Target, a DUF3990 domain-containing protein from Poribacteria bacterium: MPWTNGPLILYHGTTDDAATAISKPSKAYPHGVDFDRCKPLKDFGRGFYLTTVLRQAESWADLKFKRHAKSRKAACSAVLRFKVDRDQLAPLLSLCFVTEGAGPNSDYWDFVDHCREGASTHLLQGDKNYDVVFGPVSLGRQQFVIKDADQVSFHTEAALKILPAPILHSQGTPTYKMEG

Starting minibinder: MVNLDELEKTKFYFAISVKGKKAKIKKLTKENAKEFLELLVELAKDPSYFNQVLITRILIFQLPILEDVDELLKLYEEDREKFIEKMKEIIKEI

Folding the sequences together gives this model.
Amino acid sequence: MPWTNGPLILYHGTTDDAATAISKPSKAYPHGVDFDRCKPLKDFGRGFYLTTVLRQAESWADLKFKRHAKSRKAACSAVLRFKVDRDQLAPLLSLCFVTEGAGPNSDYWDFVDHCREGASTHLLQGDKNYDVVFGPVSLGRQQFVIKDADQVSFHTEAALKILPAPILHSQGTPTYKMEG
Amino acid sequence: MVNLDELEKTKFYFAISVKGKKAKIKKLTKENAKEFLELLVELAKDPSYFNQVLITRILIFQLPILEDVDELLKLYEEDREKFIEKMKEIIKEI
Repeated sequence: MPWTNGPLILYHGTTDDAATAISKPSKAYPHGVDFDRCKPLKDFGRGFYLTTVLRQAESWADLKFKRHAKSRKAACSAVLRFKVDRDQLAPLLSLCFVTEGAGPNSDYWDFVDHCREGASTHLLQGDKNYDVVFGPVSLGRQQFVIKDADQVSFHTEAALKILPAPILHSQGTPTYKMEG
Repeated sequence: MVNLDELEKTKFYFAISVKGKKAKIKKLTKENAKEFLELLVELAKDPSYFNQVLITRILIFQLPILEDVDELLKLYEEDREKFIEKMKEIIKEI
């Protein structure tokens, strides 16, 4: 029987210039995600990070914009929306963390520490990288999670192939146009 | 509501850390699917863990374990006790 659930709605908060680049199709994908432009040392390592929580994506977009506003590389914050077909996610190698947020020595915290130390692979599962990792957002070295937030990270070419083209969900008011 | 035929096609792994206990990463199988879903019931009893249940449910959509998950989420939001009862019914059929 075919899968009957609706699409998974994911958001990405960024700057308007990055959103334009991510929205541009490439030869390989209906989008322009480039792992070489993704930063390492994140909770689940190098990858493309999304969230199910719109408000979280909006907060990340504002933070990223503030970080780059001085350089004028970006004019405003931007939020992209991806409608992901759950049937295409199902055969991927996925990892899901469920945690209460506190408690040292769990596989979640071992995984996060491994990735934040600069590991190039998800060695906790042998030599494989998971295609997609889903879990809470960590709060620094305090081993707490942010209960009202999540992250869904995409780490492989197989994962990027199932991401569709995004749509621009929203953007902020261009700061330099307002100034001038 | 459980799509066991699709479960064999999945490569879904999970790790659970609740009440301070450490759980290793393990693959979801027909044999442990009941245990995994019973955790959803336990988490649903405490609203402070609802966001973590949502995270788990979203990845379950990547693995076709539960059908009609938007309806289950709506039930949880409207009547948590009926959601728990419904989940227990689903688990019994496994």

All structures and outcomes here are computed predictions, untested by experiment.

## Step 1: Position 12

Problem: Binder Phe12, in the first strand, rests against target Cys96. Could Phe12→Glu weaken the interaction?

Solution: Yes, it is predicted to weaken it greatly. The variant cannot be placed reliably on the target, plausibly because a charged carboxylate suits this contact far less than a nonpolar ring. The starting design remains the incumbent, the best so far.

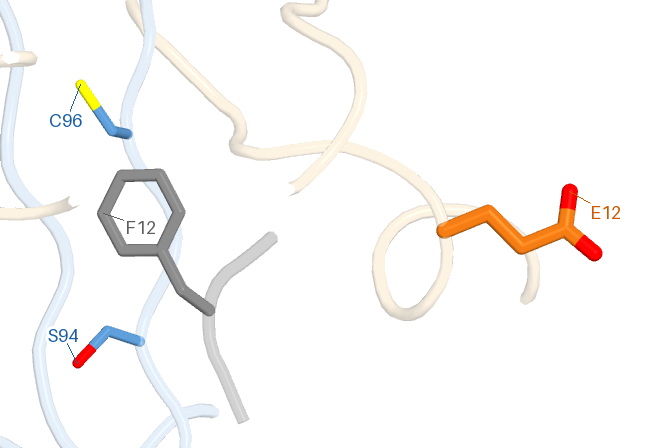
Phe12→Glu overlaid on the earlier pose near target Ser94 and Cys96, with the old side chain gray, the new orange and target residues blue. Each close-up shows one of several predicted models, with close polar atoms joined by dashes; the text follows the consensus of the predictions, so the two can differ.

## Step 2: Positions 19, 49 and 63

Problem: In the binder's loops, Lys19's backbone hydrogen-bonds to target Glu100, Tyr49 lacks a steady partner, and Leu63 grazes target Trp3 and Ala90. Does Lys19→Ala + Tyr49→His + Leu63→Phe improve or worsen binding?

Solution: Neither; the prediction looks neutral, and the incumbent stays. Ala19 keeps the backbone bond, which needs no particular side chain. His49 hydrogen-bonds to target Asp148, Phe63 brushes target Trp3 and Asn5, and binder Glu6 meets Trp3, without net benefit.

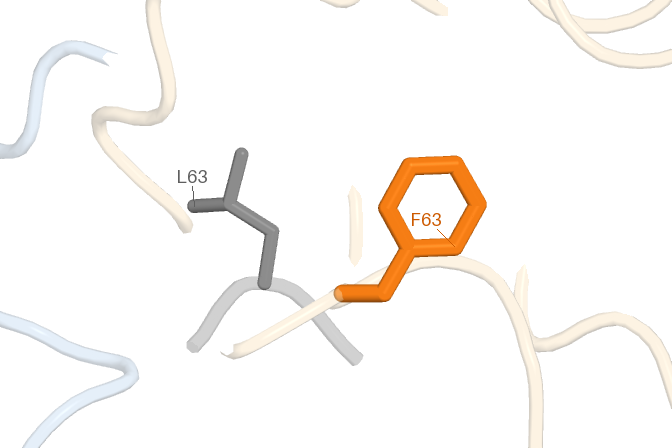
Leu63→Phe, with the old binder overlaid on the new pose and no target residue near enough to draw.

## Step 3: Position 70

Problem: Binder Asp70, in the fourth helix, lightly touches target Gly6. Would Asp70→Asn be considered affinity-maturing?

Solution: No, predicted affinity stays flat, and the substitution is dropped. Asn70 makes the same faint contact, suggesting the charge matters little here.

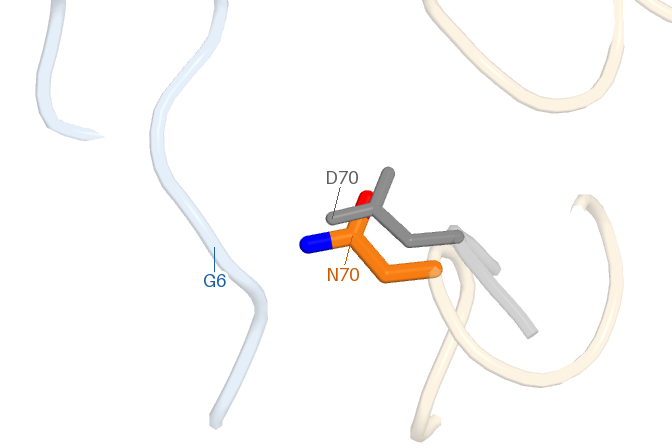
Asp70→Asn beside target Gly6.

## Step 4: Position 18

Problem: Binder loop residue Val18 lies against target Glu100. Could Val18→Lys weaken the interaction?

Solution: Unlikely; it is expected to stay similar, so the incumbent holds. Despite their opposite charges, Lys18 only skims Glu100. Binder Tyr49 gains a hydrogen bond to target Asp148, and binder Gln62 meets target Arg86.

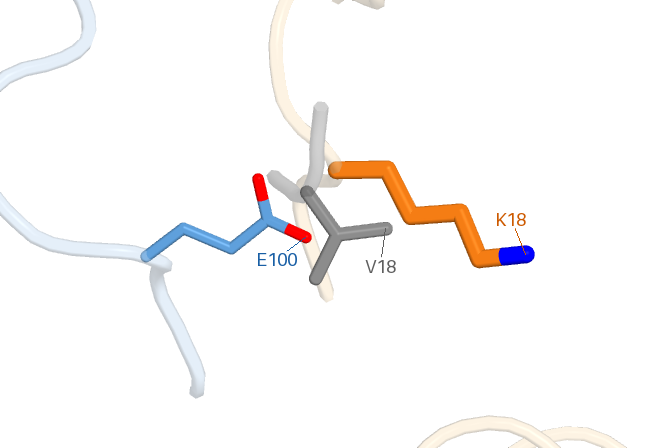
Val18→Lys beside target Glu100.

## Step 5: Position 54

Problem: Binder Leu54, in the third helix, just reaches target Phe134. Can you tell whether Leu54→Ser improves or worsens binding?

Solution: It improves predicted binding, and this variant becomes the incumbent. Ser54 settles against target Val98, while binder Asp68 loses its backbone bond to target Asn5 and binder Val69 its packing there. The smaller side chain may let the helix seat more comfortably.

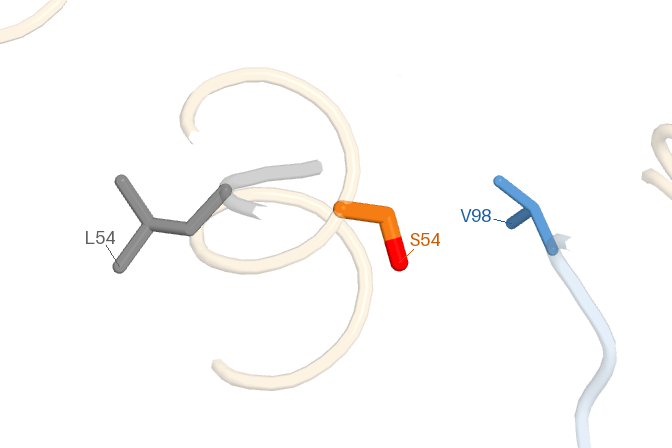
Leu54→Ser beside target Val98.

## Step 6: Position 61

Problem: Binder Phe61, in the third helix, presses on target Leu89 and Phe134. Would Phe61→Ala mature affinity?

Solution: No, computed affinity stays level, and Phe61 is retained. Ala61 has no lasting contact, while binder Val69 returns to target Asn5. The contacts do not explain why losing the ring costs so little.

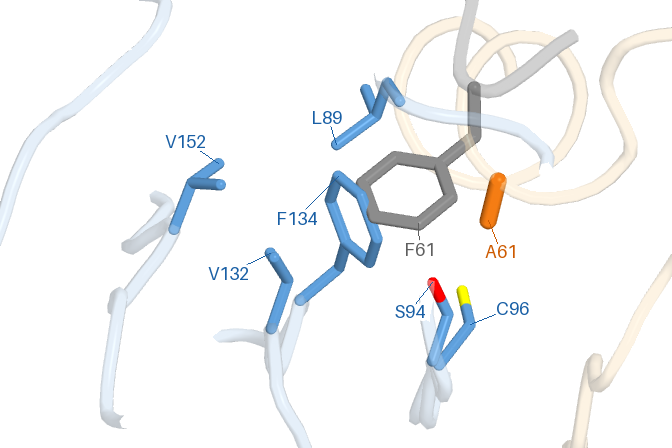
Phe61→Ala with target residues including Leu89, Cys96 and Phe134.

## Step 7: Position 60

Problem: Binder Ile60, in the same helix, contacts target Leu8. Could Ile60→Glu weaken the interaction?

Solution: Unlikely; modelled binding is similar, leaving the incumbent in place. Glu60 still contacts Leu8 and adds packing and a backbone hydrogen bond with target Arg86. That positive neighbor may offset the cost of introducing an acid.

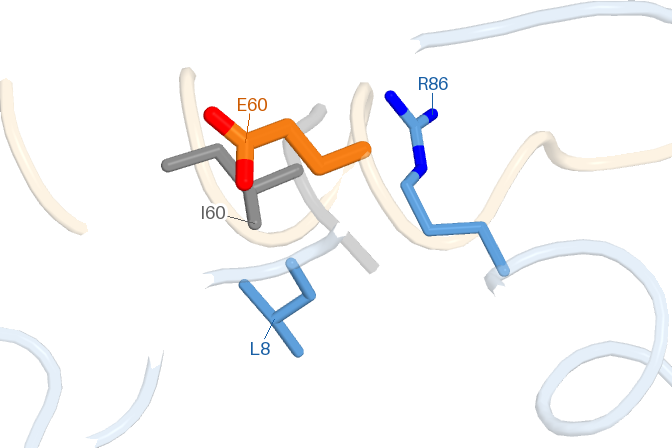
Ile60→Glu beside target Leu8 and Arg86.

## Step 8: Positions 12, 20 and 21

Problem: Binder Phe12 rests on target Cys96. In the following binder loop, Gly20's backbone hydrogen-bonds to target Asn105, which Lys21 grazes. Does Phe12→Tyr + Gly20→Thr + Lys21→Leu improve or worsen binding?

Solution: It worsens predicted binding sharply and is discarded. No dependable binding arrangement emerges. The added hydroxyl may fit poorly, or the loop may need glycine's flexibility, but the effects cannot be separated.

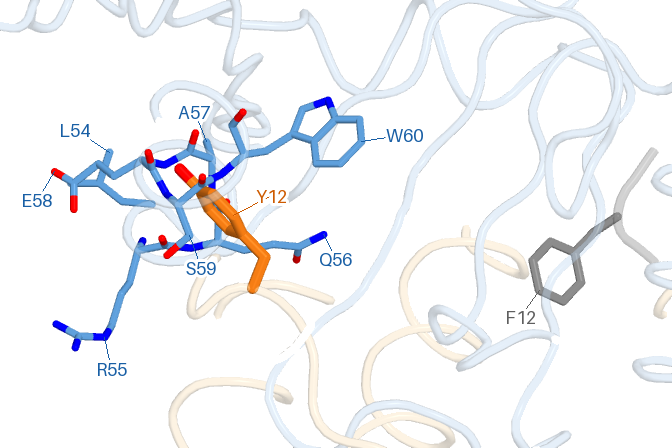
Phe12→Tyr overlaid on the earlier pose, with target residues Leu54 through Trp60.

## Step 9: Position 61

Problem: Binder Phe61 still lies against target Leu89 and Phe134. Would Phe61→Ile count as affinity-maturing?

Solution: No, expected affinity hardly moves, and the incumbent stands. Ile61 contacts target Leu8 and Arg86, with a backbone hydrogen bond to the latter, and binder Ser54 bonds to target Ala149's backbone. With alanine also tolerated, the ring appears dispensable.

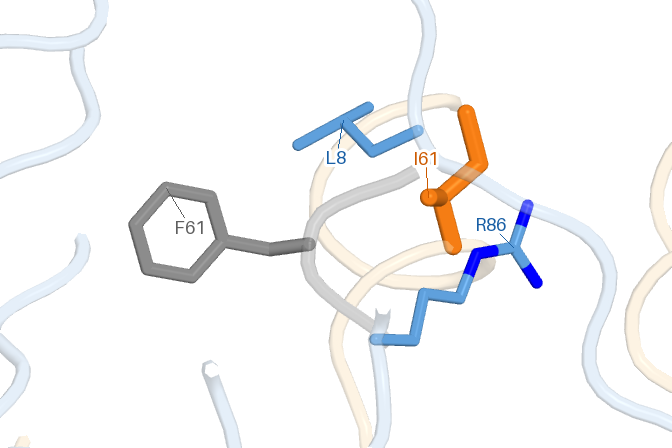
Phe61→Ile near target Leu8 and Arg86, with the old binder overlaid on the new pose.

## Step 10: Position 50

Problem: Binder loop residue Phe50 leans on target Val98 and Thr99. Could Phe50→Leu weaken the interaction?

Solution: Unlikely; it is predicted to stay similar, and Phe50 is kept. Leu50 meets target Glu100 instead. Binder Arg57 now contacts target Pro136 and hydrogen-bonds to target Ala149's backbone, perhaps compensating for the lost ring.

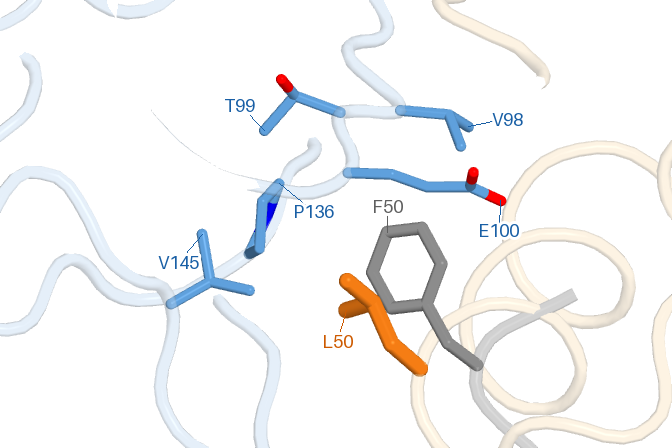
Phe50→Leu with target Val98, Thr99, Glu100, Pro136 and Val145.

## Step 11: Positions 51, 53 and 62

Problem: Binder loop residue Asn51 brushes target Glu100. In the binder's third helix, Val53 has no steady partner and Gln62 grazes target Arg86. Does Asn51→Phe + Val53→Arg + Gln62→His improve or worsen binding?

Solution: It improves predicted binding, and all three join Ser54 in the incumbent. Phe51 lies against target Val145 and Lys147 and bonds backbone to backbone with target Asp148. Arg53 forms a salt bridge with that aspartate, and His62 contacts target Leu89 and Phe134. Ring packing and charge pairing probably help, though no substitution can be credited alone.

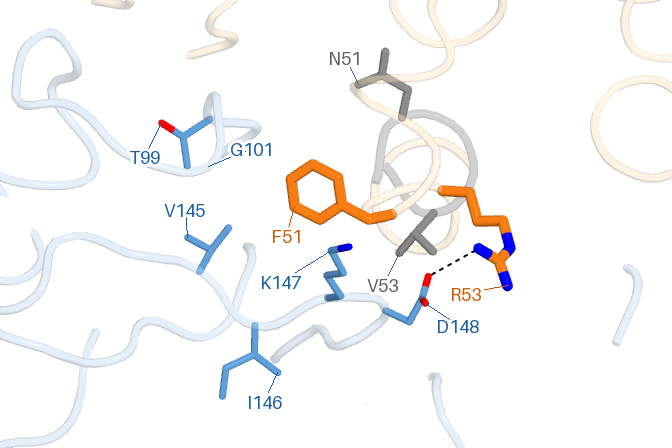
Asn51→Phe + Val53→Arg near target residues including Val145, Lys147 and Asp148, with the old binder overlaid on the new pose.

## Step 12: Positions 23, 46 and 50

Problem: In the binder's loops, Ala23 bonds backbone to backbone with target Asn105 and Asp107, Asp46 has no stable contact, and Phe50 skims target Asp148. Would Ala23→Ser + Asp46→Lys + Phe50→Tyr mature affinity?

Solution: No, it erodes predicted affinity and is set aside. Ser23 only brushes target residues 105–107, and Lys46 remains unengaged. Binder Tyr49 and Tyr50 meet target Lys147, but binder Phe51 loses its hold on Lys147 and Asp148, and binder Leu43 leaves target Val98. These losses may outweigh new backbone bonds to target Asn5.

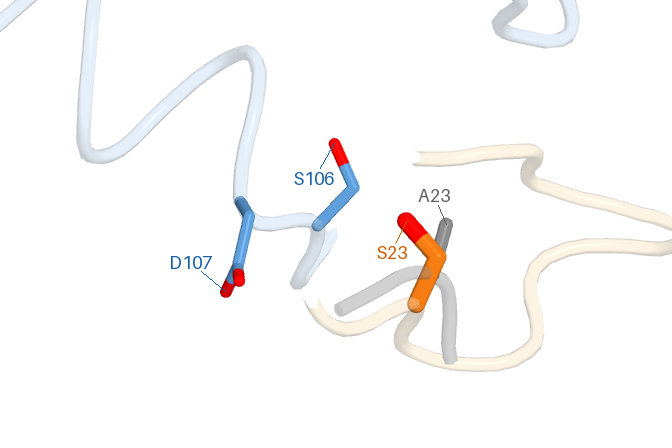
Ala23→Ser beside target Ser106 and Asp107.

## Step 13: Positions 16, 53 and 70

Problem: Binder strand residue Ile16 contacts target Val98, binder Arg53 pairs with target Asp148, and binder Asp70 rests on target Asn5. Could Ile16→Tyr + Arg53→Tyr + Asp70→Leu weaken the interaction?

Solution: Yes, the modelled interaction weakens, so the incumbent stays. Tyr16 keeps Val98, but Tyr53 and Leu70 find no steady partners. Although binder residues 17 and 18 gain contacts, binder Phe51 loses its Asp148 bond and binder Ile55 leaves target Asp150. The missing salt bridge is a plausible cause, but is not tested alone.

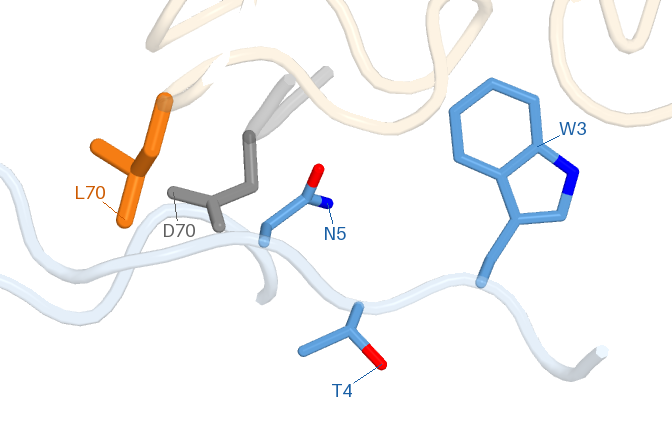
Asp70→Leu beside target Trp3, Thr4 and Asn5.

## Step 14: Positions 18, 19 and 24

Problem: In the binder's loop, Val18 grazes target Glu100, Lys19's backbone bonds to it, and Lys24 lies against target Asp107. Does Val18→Tyr + Lys19→His + Lys24→His improve or worsen binding?

Solution: Neither; the computed effect looks neutral, and the incumbent holds. Both Glu100 contacts persist, His24 adds a hydrogen bond to Asp107, and binder Tyr49 meets target Val98. This loop binds largely through its backbone, which may explain the tolerance at these positions.

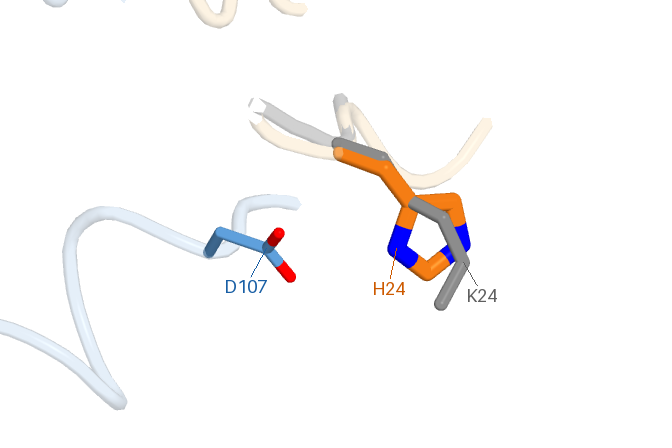
Lys24→His beside target Asp107.

## Step 15: Position 22

Problem: Binder loop residue Lys22 sits against target Asn105. Would Lys22→Asn be considered affinity-maturing?

Solution: No, predicted affinity falls, and Lys22 is retained. Asn22 still contacts Asn105, while binder Ser17 loses its packing with target Thr99. Lysine's charge may suit nearby target Asp107, but the contacts offer no clear explanation.

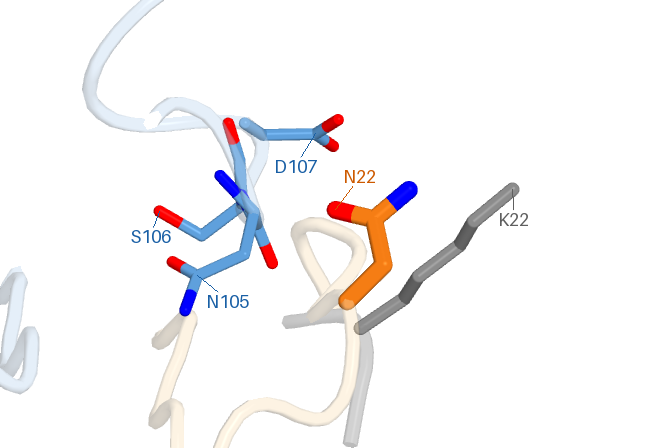
Lys22→Asn beside target Asn105, Ser106 and Asp107.

## Step 16: Positions 12, 52 and 70

Problem: Binder Phe12 contacts target Ser94 and Cys96. Binder loop residue Gln52 hydrogen-bonds to target Thr99's backbone and touches target Pro136, while binder Asp70 meets target Asn5. Could Phe12→Leu + Gln52→Arg + Asp70→Asn weaken the interaction?

Solution: Yes, it is expected to, and the incumbent remains. Leu12 keeps only Ser94, Arg52 disengages, and Asn70 hydrogen-bonds to target Arg86. The binder shifts: its Phe14 takes over Cys96, but its Lys24 and Ile25 lose contacts around target Phe97 and Asp107. Asp70→Asn alone is neutral in the starting design, so the other substitutions are likelier causes.

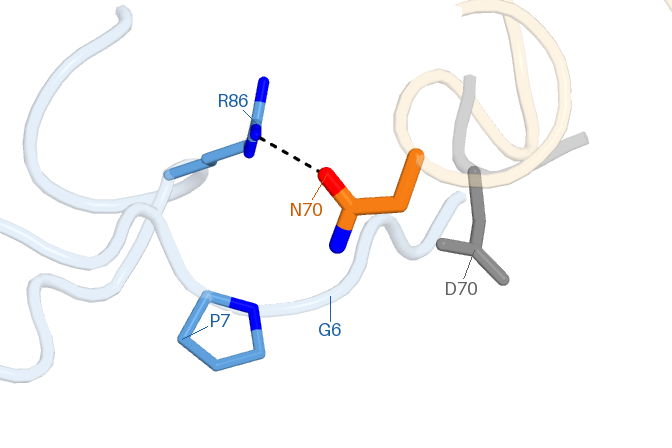
Asp70→Asn near target Gly6, Pro7 and Arg86, with the old binder overlaid on the new pose.

## What the predictions favor

The best design carries Leu54→Ser + Asn51→Phe + Val53→Arg + Gln62→His. It is predicted to bind far better than the start, with a confidently modelled interface.

Final sequence: MVNLDELEKTKFYFAISVKGKKAKIKKLTKENAKEFLELLVELAKDPSYFFQRSITRILIFHLPILEDVDELLKLYEEDREKFIEKMKEIIKEI

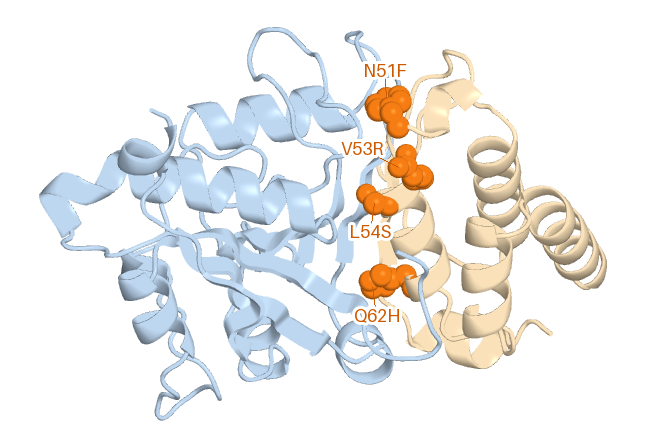
The final complex, with the target pale blue, the binder pale orange and the substituted side chains as orange spheres.

The predictions favor a binder strand, around residues 11–17, whose backbone pairs with target Ser94, Cys96 and Val98. Aromatic Phe12 covers target Cys96, and Tyr13 lies on target Leu93, Leu95 and Tyr130. The following binder loop offers backbone bonds to target Glu100, Asn105 and Asp107, with lysine preferred over asparagine at 22, a small Ala23, and nonpolar Ile25 against target Leu95 and Phe97.

Around the binder's third helix, they favor serine over leucine at 54 and, as a group, aromatic Phe51 by target Val145 and Lys147, positive Arg53 opposite target Asp148, and His62 against target Leu89 and Phe134. Binder Ile55, Ile58 and Leu59 supply nonpolar packing, while positions 18, 19, 60 and 61 tolerate the replacements tried.

The predictions disfavor an acid at binder position 12 and, less certainly because those substitutions come in groups, other replacements of Phe12 or the loss of Gly20, Ala23, Gln52 or Arg53.